# A helical minibinder and its interface with a Treponema DUF2004 protein

The starting design was a 90-residue minibinder that laid three of its helices against a DUF2004 domain-containing protein from Treponema.

Target sequence: MKHIEHRYFGQLNLATTNDMEVIWEKNIQGIDTWLWLGKNIEPSTGILDLYAHFLENIDKKIKEARKALIAYLKDDSCYINFHIEECGLEDLPSDSADFAAKMTVTNLGLWIDNEKPHITMDFMIAPDESDEILCVKFGEEEAVIAIDWES

Starting binder sequence: PTIEQVLKAMEQLKNQKNRRKLRYHFPDEVKEINLETRQIRVDFVASLKKEYKEKGIDDAELFRDAYRAFYKKMMGVRLMKLGVLFAQLQ

This is the structural model for those sequences.
């Protein structure tokens, strides 16, 4: 079995004989955080350092994501309207900034595959009542590159 | 996939890691299934709002309880459709 040691992630077991697998996980501030490794991929110290830096700055990254969500929700209010009008959650705010402020991060995915670095941050408005996710995606240089409505 | 393979996949998809893996491999197909499910939810909510208006019911908690019951049923239907996709990874 192949192992590496990293200053932030500790000992990582790299024996991934199946498809994409979680090789490290931690609950950070109530967020299920998963480091994913693709089959037959050897992570560089560079990508591990990049992801460790992201996690060490998680509060700042969540703020950046929430700013992007405000803009997204102002431009496309479908997620807001779905939860208020269609799901009947009428105590939720309709203002994009107020709505984004109430959303929580439920999952963070750090993906190591043959692609460029990418990170998925899953936001939900009412996790106990809706499984609908606005996934904020970070790309190269740890910048927000997309927001997709997923489940 | 066989019925047996789909049932196994449905059980596996109760794990959020497997749901994320499915989204990673079949993003467009998962999106399509989710859009179909949302349309069914839209129709139910519209029907429920019409019923409450006609009967003069103004009780937000009662509305949410009815919605939650419907939502749980729909989770089962969606899980089966996603199970067919996930079985393709096996």
């Amino acid at each position: 079995m192949k192992h590496i040691e990293h200053r932030y992630f500790g000992q990582l077991n790299l024996a991934t004989t199946n498809d994409m697998e979680v090789i490290w996980e931690k609950n950070i501030q109530g967020i299920d955080t998963w480091l994913w490794l693709g089959k037959n991929i050897e992570p560089s110290t560079g990508i591990l350092d990049l992801y460790a830096h992201f996690l060490e700055n998680i509060d700042k990254k969540i703020k950046e994501a929430r700013k992007a969500l405000i803009a997204y929700l102002k431009d496309d209010s479908c997620y807001i309207n779905f939860h208020i009008e269609e799901c009947g959650l009428e105590d939720l705010p309709s203002d994009s900034a107020d709505f984004a402020a109430k959303m929580t991060v439920t999952n963070l995915g750090l993906w190591i595959d043959n692609e460029k670095p990418h990170i998925t941050m899953d936001f939900m408005i009412a996790p106990d009542e809706s499984d609908e996710i606005l996934c904020v995606k970070f790309g190269e240089e740890e910048a927000v590159i997309a927001i997709d409505w997923e489940s | 996939p066989t019925i047996e393979q789909v049932l196994k996949a449905m059980e596996q998809l109760k794990n959020q890691k497997n749901r994320r893996k499915l989204r990673y491999h079949f993003p467009d197909e998962v999106k399509e299934i989710n859009l179909e499910t949302r349309q069914i939810r839209v129709d139910f909510v519209a029907s429920l709002k019409k019923e409450y208006k006609e009967k003069g019911i103004d009780d937000a908690e009662l509305f949410r309880d009815a919605y939650r019951a419907f939502y749980k049923k729909m989770m089962g239907v969606r899980l089966m459709k996603l199970g067919v996709l996930f079985a393709q990874l096996q």

Binder helix 2 crossed the target's strands at Trp34, Trp36 and Trp111. Helix 3 rested against target Phe82, Glu86 and the end of the chain at Ser151, while helix 4 followed the loops around target Gly88 and Asp131. Along all three helices, basic side chains paired with target carboxylates. All structures and outcomes described here were computed, and none rests on a measured affinity.

Each substitution was made in the binder, and each mutant was compared with the running best, initially the starting design.

## 1. Tyr24→Lys

Applied to this binder, Tyr24→Lys was predicted to be neutral for binding. The helix 2 tyrosine had lain against target Met20 and Trp111 and hydrogen-bonded to Asp113. Lysine kept both nonpolar contacts, formed salt bridges with target Asp113 and Glu115, and hydrogen-bonded to His118. The cost of desolvating these charges may have offset their attraction, and tyrosine was retained.

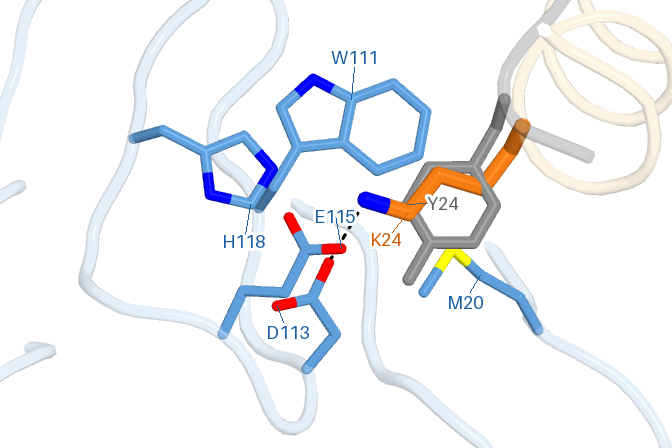
Tyr24→Lys beside target Met20, Trp111, Asp113, Glu115 and His118, with the old side chain gray, the new one orange and target residues blue. Only one of the repeated predictions is pictured each time, with dashes for its possible hydrogen bonds; only those that persist from model to model count as bonds in the text.

## 2. Arg38→Lys

With Arg38→Lys, predicted binding was essentially untouched. The helix 3 arginine had contacted target Phe82 and Trp149 and paired with Glu132, whereas lysine kept only Trp149. Binder Arg78 picked up a salt bridge to Glu132, perhaps compensating. The substitution was not kept.

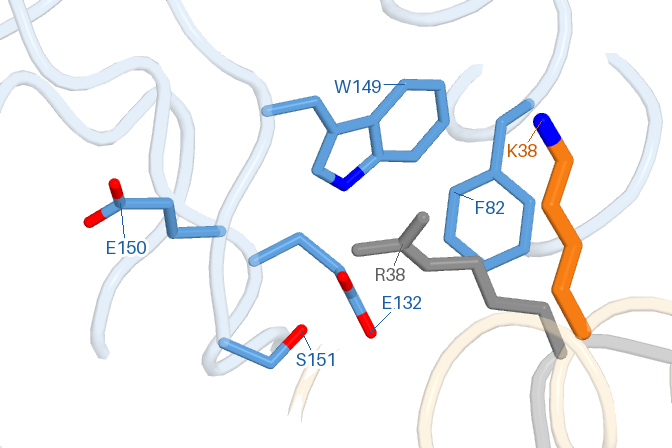
Arg38→Lys with target Phe82, Glu132 and Trp149.

## 3. Tyr24→Glu

For the Tyr24→Glu mutant, binding was expected to be weaker than the running best's. Glutamate still reached target Met20 and Trp111, but it replaced the hydrogen bond to Asp113 with a close approach of two negative charges. Since lysine had been tolerated here, repulsion was a likelier cause than loss of the ring.

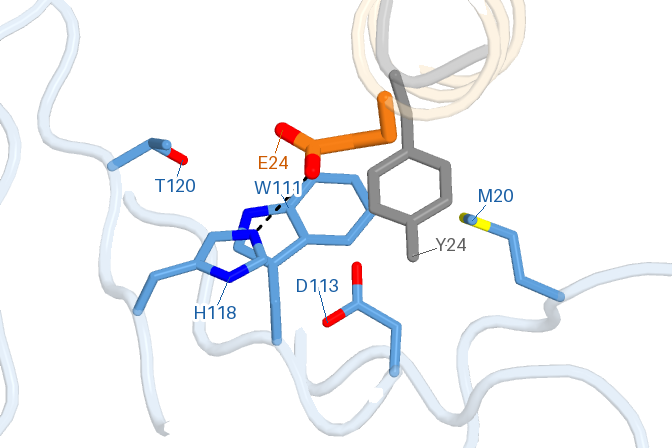
Tyr24→Glu with target Met20, Trp111 and Asp113.

## 4. Lys17→Leu + Tyr24→Arg

For this binder, Lys17→Leu + Tyr24→Arg hindered predicted binding. Leucine lay against target Trp34 and Trp36, giving up the lysine's contact with Val22 and its salt bridge to Glu25. Arginine paired with target Asp113 but left Met20 and Trp111, and binder Arg20 lost its hydrogen bond to target Asn107. This mutant alone could not show which substitution was responsible.

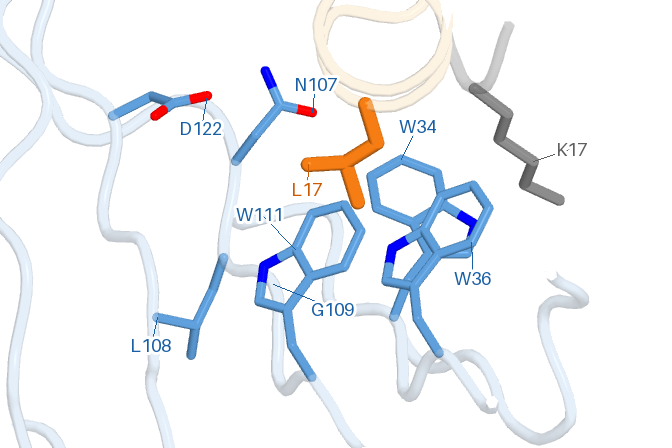
Lys17→Leu in the double mutant, with target Trp34, Trp36, Asn107 and Trp111.

## 5. Lys17→Leu

Applied alone, Lys17→Leu was predicted to be neutral. Leucine preserved the contacts with target Val22 and Trp34 and added Trp36, apparently a fair exchange for the Glu25 salt bridge. This pointed to Arg24, alone or in combination, as the liability in the preceding mutant, plausibly through its lost nonpolar contacts. The starting design remained the running best.

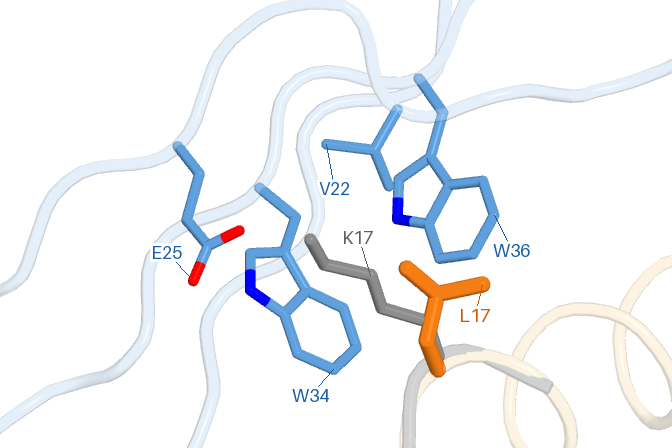
Lys17→Leu with target Val22, Glu25, Trp34 and Trp36.

## 6. Val45→Gly

With Val45→Gly, modelled binding was severely compromised. Valine had rested against target Glu86, but the mutant could not be placed reliably on the target, so its contacts were unknown. Glycine removes the side chain and tends to destabilize helices, and either effect could have unseated helix 3.

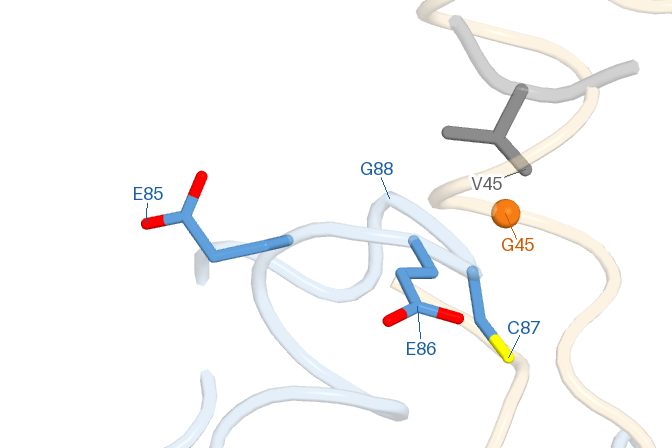
Val45→Gly, with the mutant laid onto the earlier design's pose beside target Glu85, Glu86, Cys87 and Gly88.

## 7. Gln16→Tyr + Val42→Asn

For Gln16→Tyr + Val42→Asn, expected binding was on par with the running best's. Tyrosine kept the glutamine's contact with target Trp34, reached Asn107 and Ile133, and hydrogen-bonded to Asp122. Asparagine found no lasting partner where valine had met target Glu86, and the binder shifted on the target. A gain may have cancelled a loss, but neither substitution was examined alone, and neither was kept.

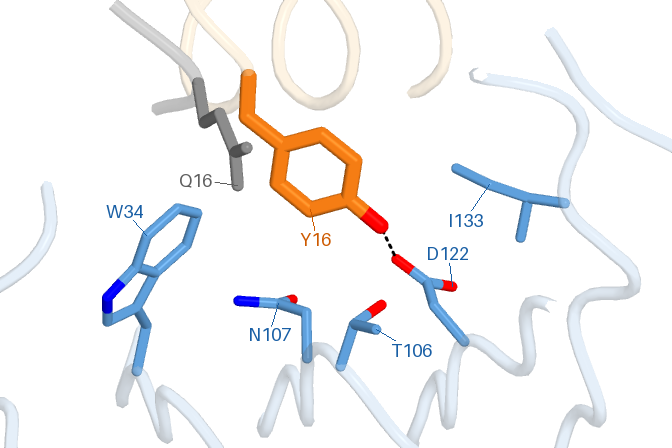
Gln16→Tyr with target Trp34, Asn107, Asp122 and Ile133.

## 8. Arg78→Lys

For this binder, Arg78→Lys was predicted to help binding greatly. Lysine preserved the salt bridge from helix 4 to target Asp131 and added a hydrogen bond to Ser151. Its compact ammonium group may have fitted between the loop and the chain end better than a broad guanidinium, although one added bond hardly explained so large an effect. This mutant became the running best.

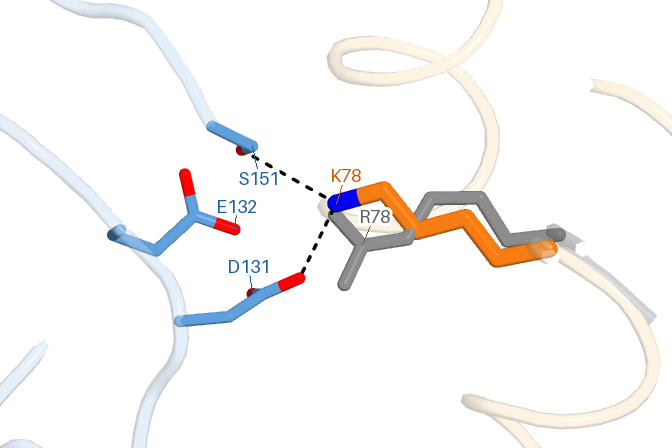
Arg78→Lys with target Asp131, Glu132 and Ser151.

## 9. Arg38→Lys

Applied to the binder carrying Lys78, Arg38→Lys was again predicted to be neutral. This time lysine held both target Phe82 and Trp149, while still losing Glu132. That salt bridge thus appeared dispensable in both backgrounds, with the Trp149 contact common to both. Arg38 stayed.

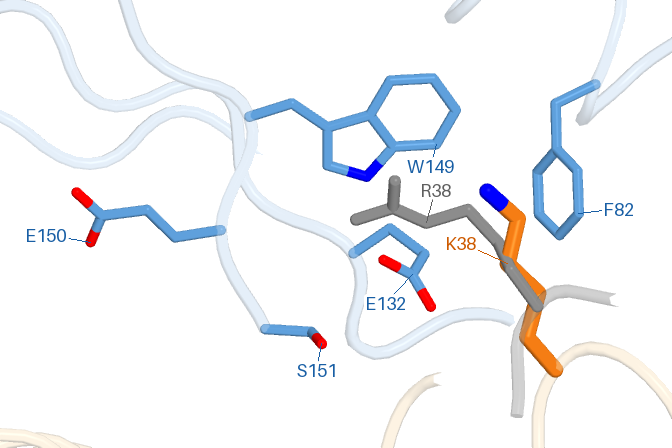
Arg38→Lys with target Phe82, Glu132, Trp149, Glu150 and Ser151.

## 10. Arg64→Asn

With Arg64→Asn, predicted binding was compromised. In the running best this helix 4 arginine only grazed target Glu129, and asparagine had no consistent partner, so direct contacts explained little. Elsewhere, binder Arg41, Val42 and Lys49 lost their respective contacts with target Asp131, Phe82 and Glu85. Removing a positive charge near an acidic surface may have loosened the wider fit.

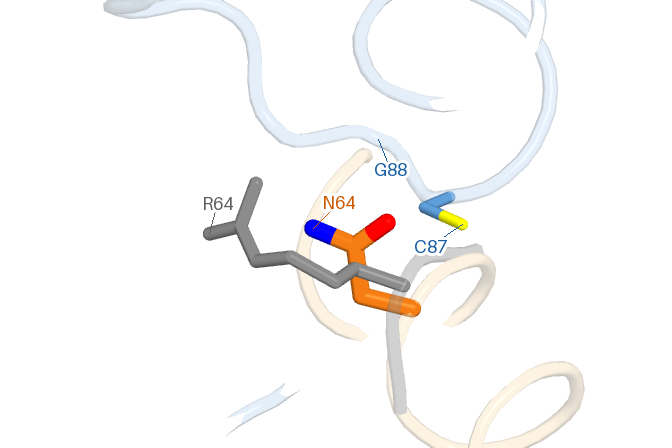
Arg64→Asn, with the old binder laid onto the new pose beside target Cys87 and Gly88.

## 11. Asn34→Leu

For the Asn34→Leu mutant, binding was expected to be weaker than the running best's. The helix 3 asparagine had touched target Ser151, and leucine touched Glu150 as well. The added contact was probably a poor chemical match, since leucine could screen these polar groups from water without offering a hydrogen bond in return.

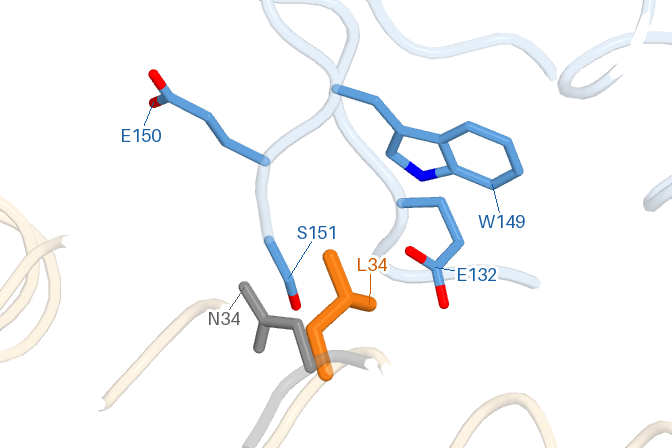
Asn34→Leu with target Trp149, Glu150 and Ser151.

## 12. Asn34→Glu

For this binder, Asn34→Glu was computed to be binding-neutral. Glutamate lay against target Glu150 and hydrogen-bonded to the Ser151 backbone. The result suggested that a polar group suited this site better than leucine, though the neighboring negative charge may have cancelled any gain. The running best was unchanged.

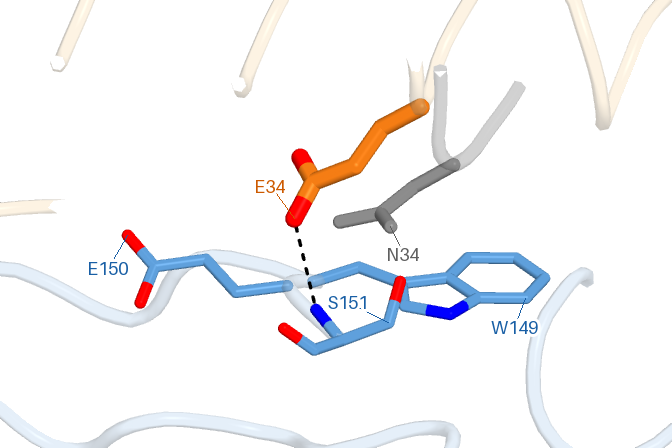
Asn34→Glu with target Trp149, Glu150 and Ser151.

## 13. Tyr71→His

Applied to this binder, Tyr71→His was predicted to be detrimental. Tyrosine had extended from helix 4 along target Glu129 and Ser130 to hydrogen-bond with the Asp131 backbone. Histidine merely brushed Glu129, and binder Arg38 lost its salt bridge to target Glu132. The smaller ring apparently lacked the reach to hold this loop.

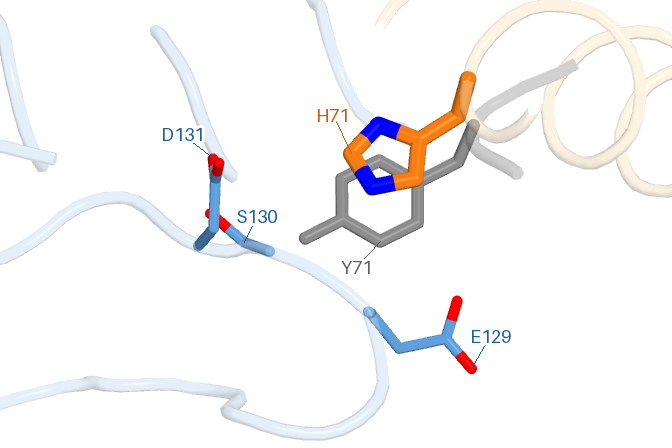
Tyr71→His with target Glu129, Ser130 and Asp131.

## 14. Tyr67→Lys

With Tyr67→Lys, predicted binding improved. The helix 4 tyrosine had simply leaned on target Cys87. Lysine lay along target Gly88, hydrogen-bonded to the Glu85 backbone and formed a salt bridge with Glu90. A flexible cation probably suited this spot, where a target helix ended and presented a backbone carbonyl beside an acidic loop. Lys67 joined Lys78 in the running best.

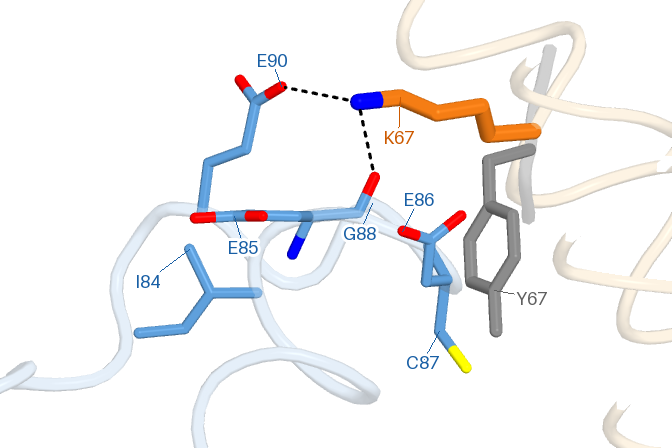
Tyr67→Lys, with the old binder laid onto the new pose beside target Glu85, Cys87, Gly88 and Glu90.

## 15. Asn34→Glu + Arg41→Val

For Asn34→Glu + Arg41→Val, binding was expected to be stronger than the running best's. Asparagine had by now formed a hydrogen bond to target Ser151; glutamate bonded to that residue's backbone and also touched Glu150. Valine kept the arginine's contact with target Phe82 but surrendered its salt bridge to Glu132. Farther off, binder Lys21 and His25 gained polar contacts with target Asp19.

A compact hydrophobe may have suited the phenyl ring, and the earlier neutrality of Glu34 hinted at a role for valine. However, the background had changed and valine was never tested alone, so the credit belonged to the pair. Both were carried forward.

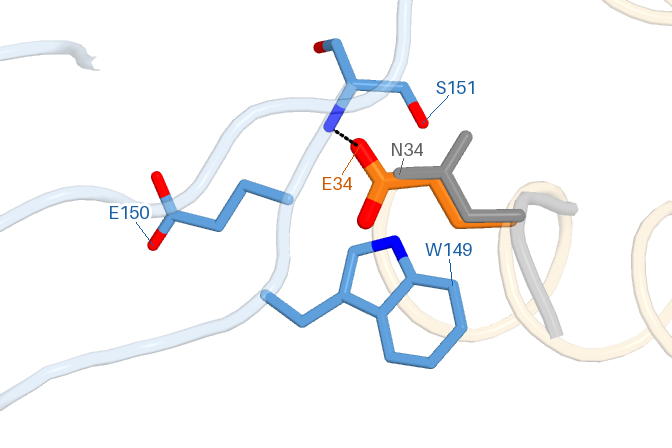
Asn34→Glu in the double mutant, with target Trp149, Glu150 and Ser151.

## 16. Arg23→Lys

For this binder, Arg23→Lys made no appreciable difference to predicted binding. Lysine maintained the salt bridge from helix 2 to target Glu150, trading the arginine's close packing there for a hydrogen bond to the Ser151 backbone. The two cations seemed interchangeable, and arginine was retained.

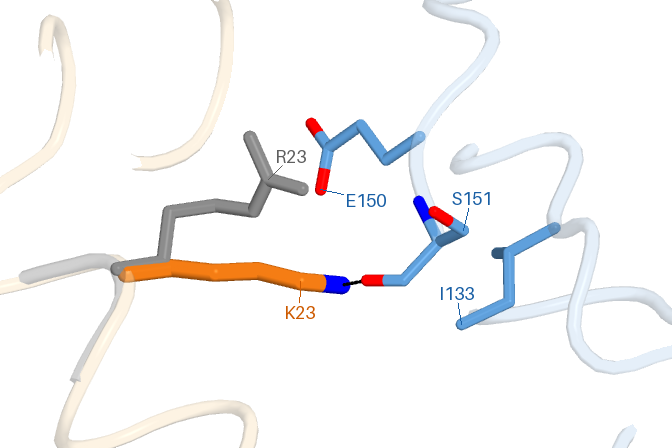
Arg23→Lys with target Ile133, Glu150 and Ser151.

## 17. Arg23→Glu + Glu34→Ala

Applied together, Arg23→Glu + Glu34→Ala were predicted to be neutral. Glu23 put a like charge beside target Glu150 in place of a salt bridge, while Ala34 lost the backbone hydrogen bond and scarcely reached target Ser151. These contacts did not explain the tolerance, although removing one carboxylate near Glu150 may have offset adding another. Neither substitution was kept.

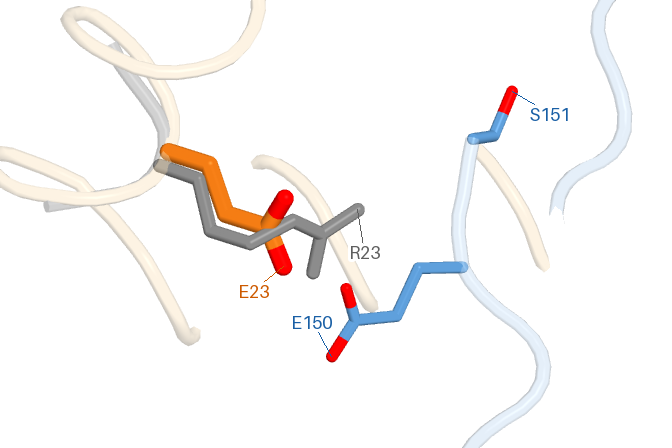
Arg23→Glu with target Glu150 and Ser151.

## The final design and the target's preferences

The best design overall was mutant 15, which carried Asn34→Glu + Arg41→Val + Tyr67→Lys + Arg78→Lys. Its interface was modelled with confidence, and its predicted binding was far better than the starting design's.

Final binder sequence: PTIEQVLKAMEQLKNQKNRRKLRYHFPDEVKEIELETRQIVVDFVASLKKEYKEKGIDDAELFRDAKRAFYKKMMGVKLMKLGVLFAQLQ

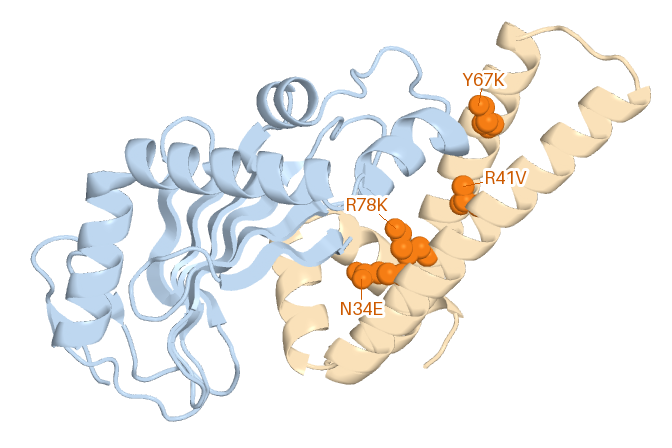
The whole final complex, with the target pale blue, the binder pale orange and the side chains that differ from the start as orange spheres.

The predictions favored a binder that met the target's acidic loops with well-placed cations on helix 4. The clearest preferences were lysine at position 78, between target Asp131 and Ser151, and lysine at 67, near target Glu85 and Glu90. Arginine was preferred to asparagine at 64, and tyrosine to histidine at 71, where reach to the target loop seemed to matter.

On helix 3, they favored valine at 45 against target Glu86, and valine at 41 against target Phe82 when accompanied by glutamate at 34. On helix 2, position 24 was best served by tyrosine or lysine, each of which covered target Met20 and Trp111 while offering a partner to Asp113. Binder positions 23 and 38 accepted either arginine or lysine, and 17 accepted leucine.

The predictions argued most strongly against glycine at binder position 45, and also against glutamate at 24, leucine at 34 and probably arginine at 24. Added contacts or salt bridges did not by themselves improve predicted binding; the match of each side chain's length and polarity to its site appeared to count for more.